# Nanobody swaps against ribulose-phosphate 3-epimerase

Target, ribulose-phosphate 3-epimerase from candidate-phyla bacteria: MVSICPTVTTDNPATYRLQIEQTLGYAHRLHIDLSDGIFTNNKLIDIDEVWWPGGVRADLHVMYADPFEHAQALIALQPQLVIVHAEAEGDFGAFADRLRHHGIEAGVALLPQTPVSAIAPALDLIDHVLIFSGNLGHFGGLADLKLLEKVQEVRRLKPTVEIGWDGGVNDQNAKTLADAGVDVLNVGGFLHGAQDPTAAYYALQAAVTGQAAAQQSPTQSRTTEDEQDEFPWKPLDDDEDGLF

Starting nanobody, numbered sequentially along the chain: EVQLVESGGGLVQPGGSLRLSCAASGRTDSIYLMAWFRQAPGQEREFVAGISLDGGFTLYADSVRGRFTNSRDNSKNTLYLQMNSLRAEDTAVYYCAAGRSKSSLLPVLEEVIDYWGQGTLVTVSS

The structures here are computed, not measured, so every effect on binding is a prediction.

## S103Y and L106P

In the binder's CDR3, Ser103 hydrogen-bonds to the backbone of target Ala86, while Leu106 rests against Ala86 and Glu87. Swapping both is predicted to impair binding severely. No reliable pose emerges. Tyrosine's ring may fit poorly, or proline may distort the loop.

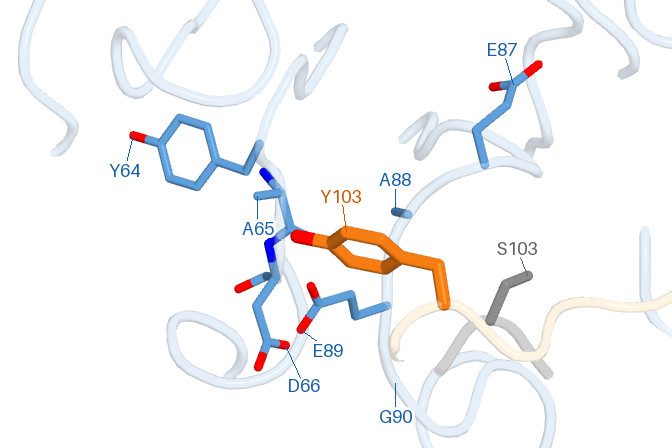
S103Y overlaid on the earlier pose near target Glu87 to Gly90, with the old side chain gray, the new one orange and the target blue. Each close-up shows one of several predicted models, with close polar atoms joined by dashes; only those that persist from model to model count as bonds in the text.

## K102R and L109N

Binder Lys102 in CDR3 lies against target Glu89 and shares a backbone hydrogen bond with Gly90. Binder Leu109 covers target Pro115 and Ala118. The modelled interaction gets much weaker, and the mutant's placement is uncertain. Arginine keeps the charge, so polar asparagine on a nonpolar patch is the likelier, though unproven, cause.

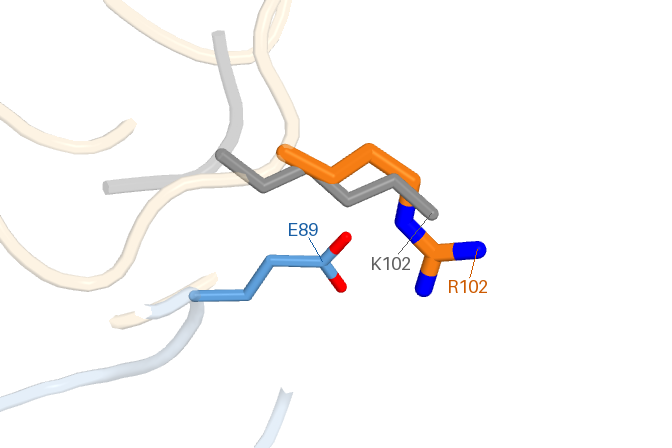
K102R overlaid on the earlier pose beside target Glu89.

## F57L and E111D

In CDR2, binder Phe57 touches target Asp91, Gly93 and Leu125. Binder Glu111 in CDR3 has no steady partner. The pair is predicted to improve binding and becomes the running best. Leu57 touches only Gly93 and Asp111 stays free, so the contacts do not explain the gain.

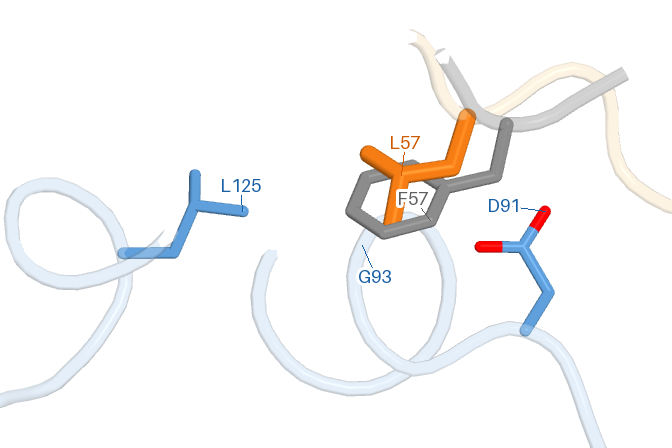
F57L with target Asp91, Gly93 and Leu125.

## S52N and S103K

Binder Ser52 in CDR2 makes no lasting contact, and Ser103 bonds to the backbone of target Ala86. This mutant's modelled interaction is far weaker than the running best's. With no dependable pose, neither swap can be singled out.

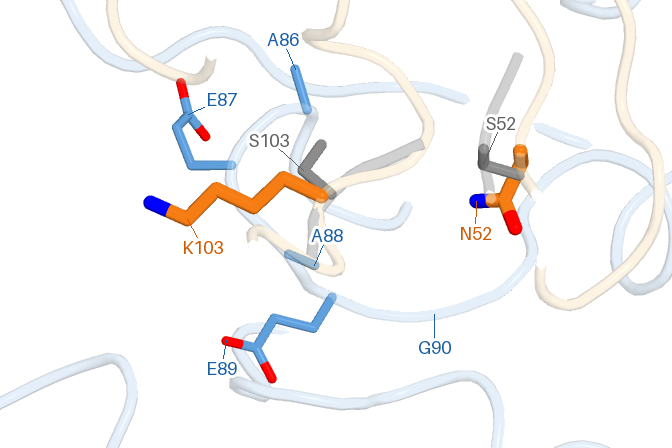
S103K and S52N with target Ala86 to Gly90.

## M34E and S103K

The same lysine swap, replacing the serine that bonds to target Ala86, now accompanies a change at binder Met34, a CDR1 residue without steady target contact. Predicted binding is greatly impaired, and the nanobody finds no convincing position. Residue 34 usually points into a nanobody's core, where glutamate could be disruptive.

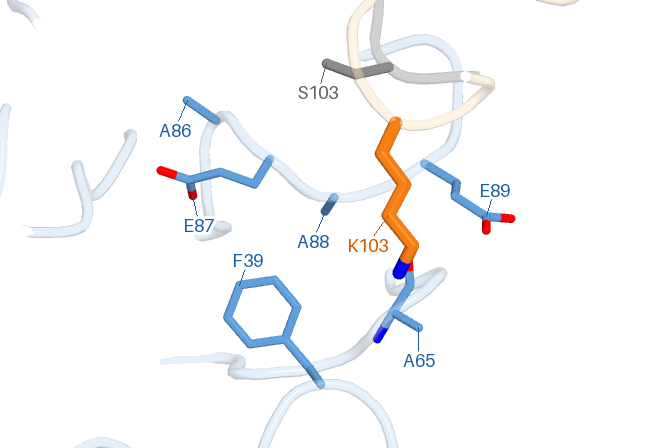
S103K overlaid on the earlier pose near target Ala86 to Glu89.

## V108I and L109A

Binder Val108 in CDR3 meets target Ala118 and Pro121, and neighbouring Leu109 meets Pro115 and Ala118. These swaps make the modelled interaction much weaker. No trustworthy pose results. Isoleucine may crowd the target's helix, while alanine may leave a gap.

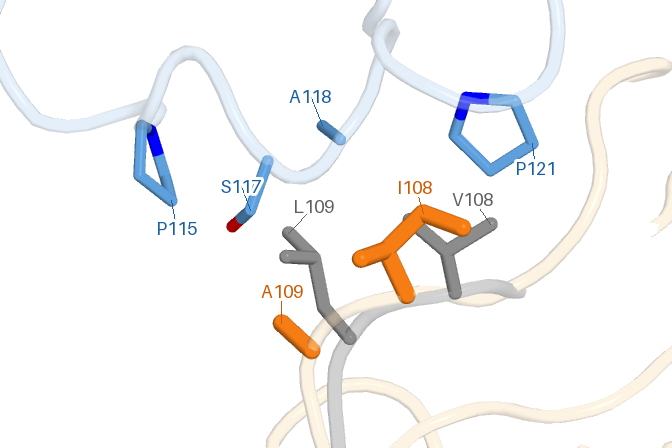
V108I and L109A overlaid on the earlier pose at target Pro115, Ala118 and Pro121.

## S103K and I113Y

Binder Ser103, bonded to target Ala86, again becomes lysine, this time with a swap at Ile113, a CDR3 residue lacking steady contact. The modelled interaction gets far stronger, and both swaps join the running best.

Lys103 lies against target Glu87, a plausible charge match. Binder Gly55 gains a backbone hydrogen bond to target Asp91, and binder Leu106 reaches Ala118. Binder Ser104 loses its backbone-to-backbone bond with target Gly90, and Leu109 leaves Pro115. Since lysine fared badly with other partners, Tyr113 may help by shaping the loop, though it has no steady target contact.

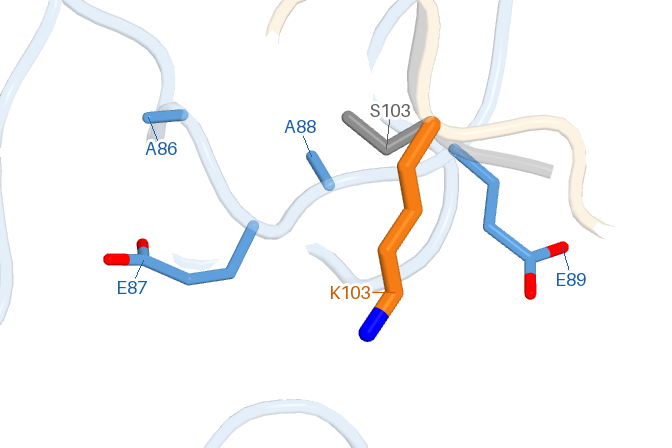
S103K with target Ala86 to Glu89.

## G55K and S104T

Binder Gly55 in CDR2 bonds through its backbone to target Asp91. In CDR3, Ser104 hydrogen-bonds to the backbone of target Gly90 and Phe92. A large loss of binding is predicted, with no settled pose. The turn may need glycine's flexibility, or threonine's methyl may obstruct the close approach to the target's backbone.

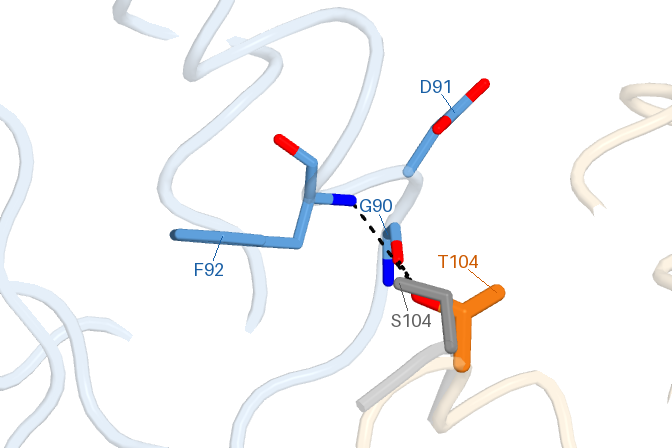
S104T with target Gly90, Asp91 and Phe92.

## S52N and P107M

In the running best, binder Ser52 now hydrogen-bonds to target Asp91, while Pro107 in CDR3 has no steady contact. The mutant is predicted to improve binding, so both swaps carry forward.

Asn52 keeps the bond, and Met107 finds no partner. Binder Gly55, Leu57 and Leu106 lose their contacts with target Asp91, Gly93 and Ala118, respectively. The contacts leave the gain unexplained. Both S52N and S103K, unfavorable together earlier, are now present, so context evidently matters.

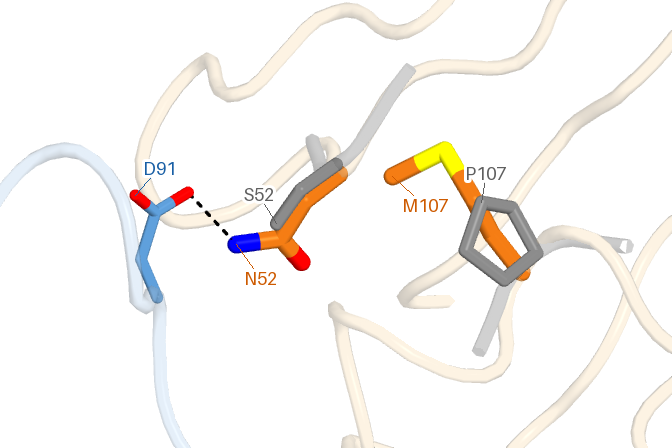
S52N and P107M with target Asp91.

## L57V and V108L

The backbone of binder Leu57 now bonds to target Asp91, and binder Val108 sits on Ala118 and Pro121. With these swaps the modelled interaction weakens sharply. Val57 only grazes Asp91, and binder Gly56 loses its backbone bond there. Leu108 trades target Ala118 for Ser117 while keeping Pro121. Its extra length may displace the binder, or valine may reshape CDR2.

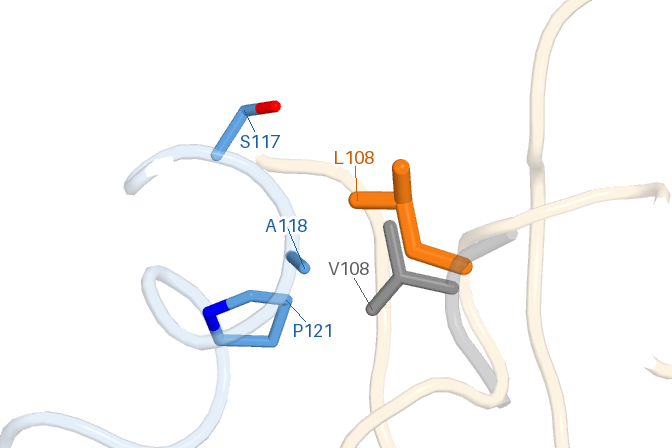
V108L with target Ser117, Ala118 and Pro121.

## N52K and S104A

Binder Asn52 bonds to target Asp91, and Ser104 to the backbone of Gly90 and Phe92. Replacing them is predicted to impair binding. Lys52 leans on Gly90 and Asp91 without a hydrogen bond, Ala104 merely brushes Ala88 and Gly90, and binder Gly56 releases Asp91. An opposite charge apparently cannot make up for the lost bonds.

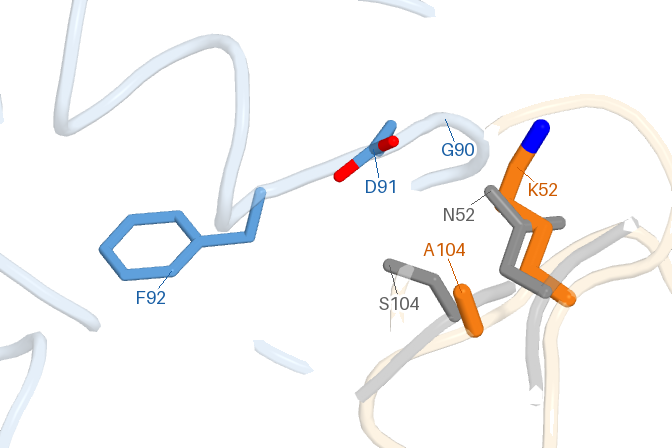
S104A and N52K with target Gly90, Asp91 and Phe92.

## N52D and L59M

These CDR2 swaps replace binder Asn52, bonded to target Asp91, and Leu59, which covers Pro121 and Ala122. The modelled interaction gets weaker. Asp52 puts a negative charge near Asp91, probably repelling it. Met59 keeps only Pro121, and binder Ser104 loses its bonds to target Gly90 and Phe92.

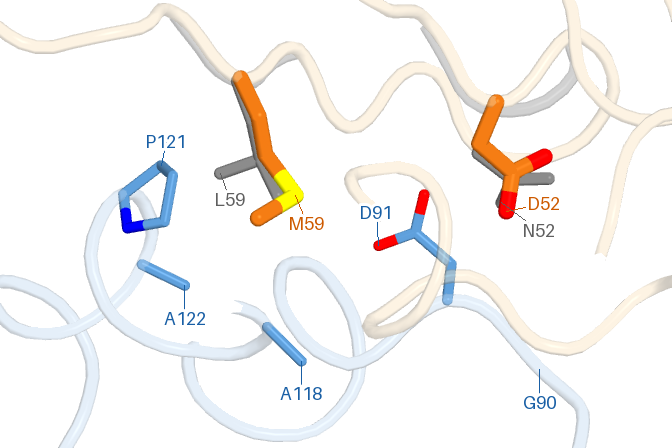
L59M and N52D with target Asp91, Pro121 and Ala122.

## K102H and L105W

Binder Lys102 contacts target Glu89 and Gly90, while Leu105 in CDR3 nestles among the target's Ala86, Phe92 and Val108. Predicted binding suffers heavily, and no pose is credible. Tryptophan may overfill the hydrophobic pocket, and histidine largely gives up the positive charge beside Glu89.

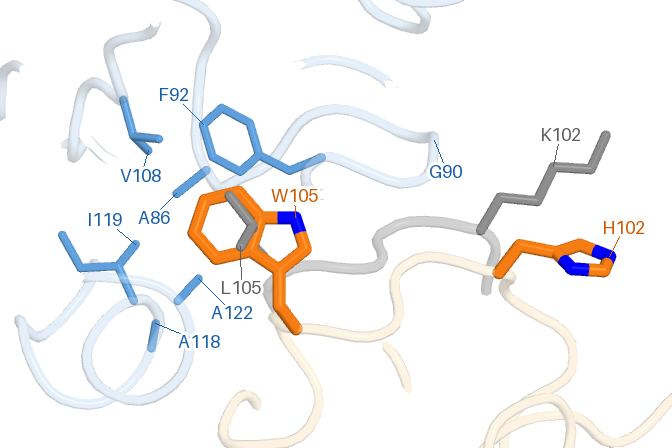
L105W and K102H with target Ala86, Gly90, Phe92 and Val108.

## G56K and L105N

Binder Gly56 in CDR2 makes a backbone bond to target Asp91, and Leu105 fills the pocket beside Phe92. The modelled interaction becomes far weaker.

The pose shifts, and Asn105 hydrogen-bonds to the backbone of target Ala88, Gly90 and Phe92. Lys56 has no steady contact. Binder Asn52 and Leu57 lose their bonds to Asp91, though Leu57 now rests against it, and Leu59 leaves target Ala122. The new bonds seem a poor exchange for hydrophobic burial and CDR2's grip.

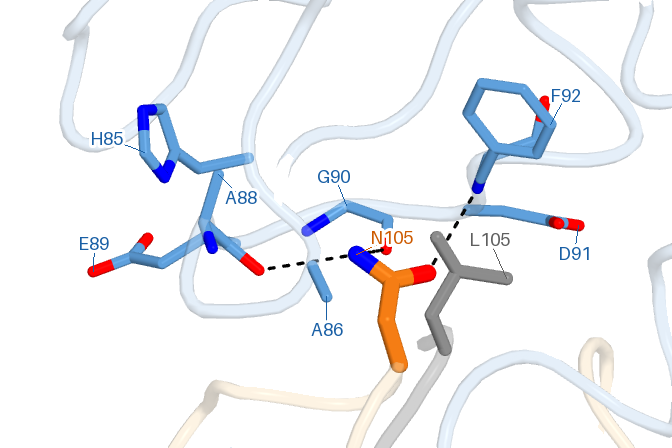
L105N with target Ala88, Gly90 and Phe92.

## K103N and V108R

Binder Lys103 lies along target Glu87, and binder Val108 touches Ala118 and Pro121. This pair is predicted to impair binding greatly, leaving the pose unresolved. Asparagine removes a likely charge attraction, and arginine is probably too long and polar for the helix surface.

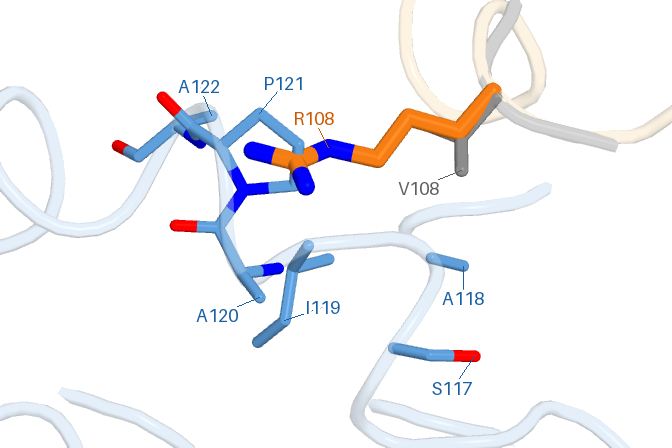
V108R overlaid on the earlier pose against target Ser117 to Ala122.

## L57A and L109M

Binder Leu57 bonds through its backbone to target Asp91, and Leu109 touches Ala118. Here the modelled interaction gets much weaker. Met109 reaches Pro115 as well as Ala118, but Ala57 scarcely meets Asp91. Binder Asn52 and Gly56 lose their bonds to Asp91, and Ser104 its bond to Phe92. Leucine's side chain may be what holds CDR2 in register.

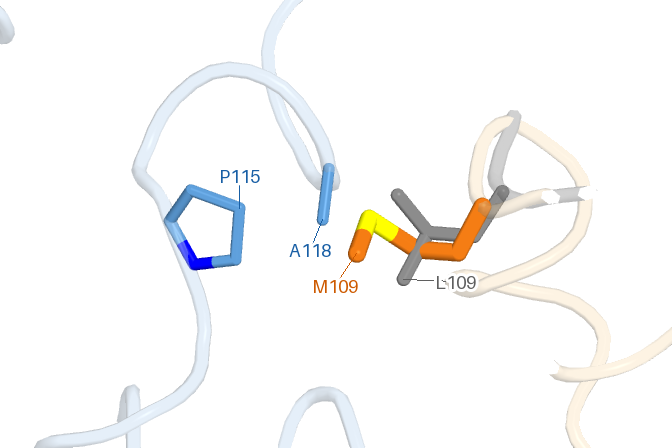
L109M with target Pro115 and Ala118.

## The final design

The overall best carries S52N, F57L, S103K, P107M, E111D and I113Y. It is predicted to bind far better than the start, with a confidently modelled interface.

Final sequence: EVQLVESGGGLVQPGGSLRLSCAASGRTDSIYLMAWFRQAPGQEREFVAGINLDGGLTLYADSVRGRFTNSRDNSKNTLYLQMNSLRAEDTAVYYCAAGRSKKSLLMVLEDVYDYWGQGTLVTVSS

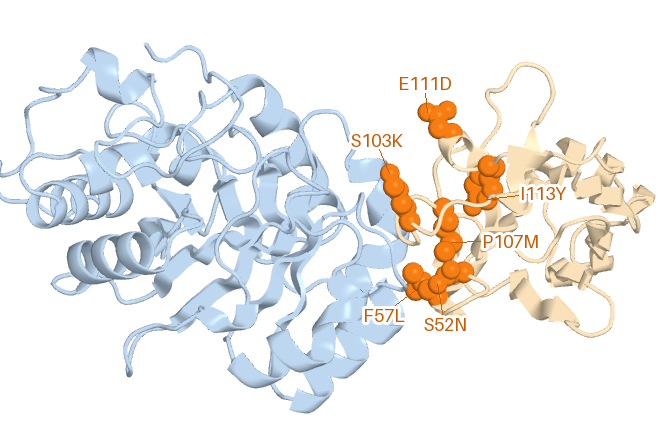
The final complex, with the target pale blue, the binder pale orange and the changed side chains as orange spheres.

## What this target wants

The predictions favor hydrogen bonds to the target's Gly90 to Phe92 stretch. Binder Asn52 and the backbones of Gly56 and Leu57 hold Asp91, while the small hydroxyl side chain of Ser104 engages the backbone of Gly90 and Phe92. Binder lysines 102 and 103 suit the acidic Glu89 and Glu87, although Lys103's value depends on context.

Elsewhere they favor moderately sized aliphatic side chains. Binder Leu105 fills the pocket at target Phe92, and Leu106 lies beside Ala86 and Glu87. Binder Leu59, Val108 and Leu109 cover the target helix at Ala118, Pro121 and Ala122, where framework Arg65 bonds to the backbone of Pro121.

They disfavor charge at binder position 52, replacing glycines 55 and 56, shortening Leu57, altering Ser104, and changing the size or polarity of residues 105, 108 and 109. Every swap came with a partner, so these preferences remain inferences.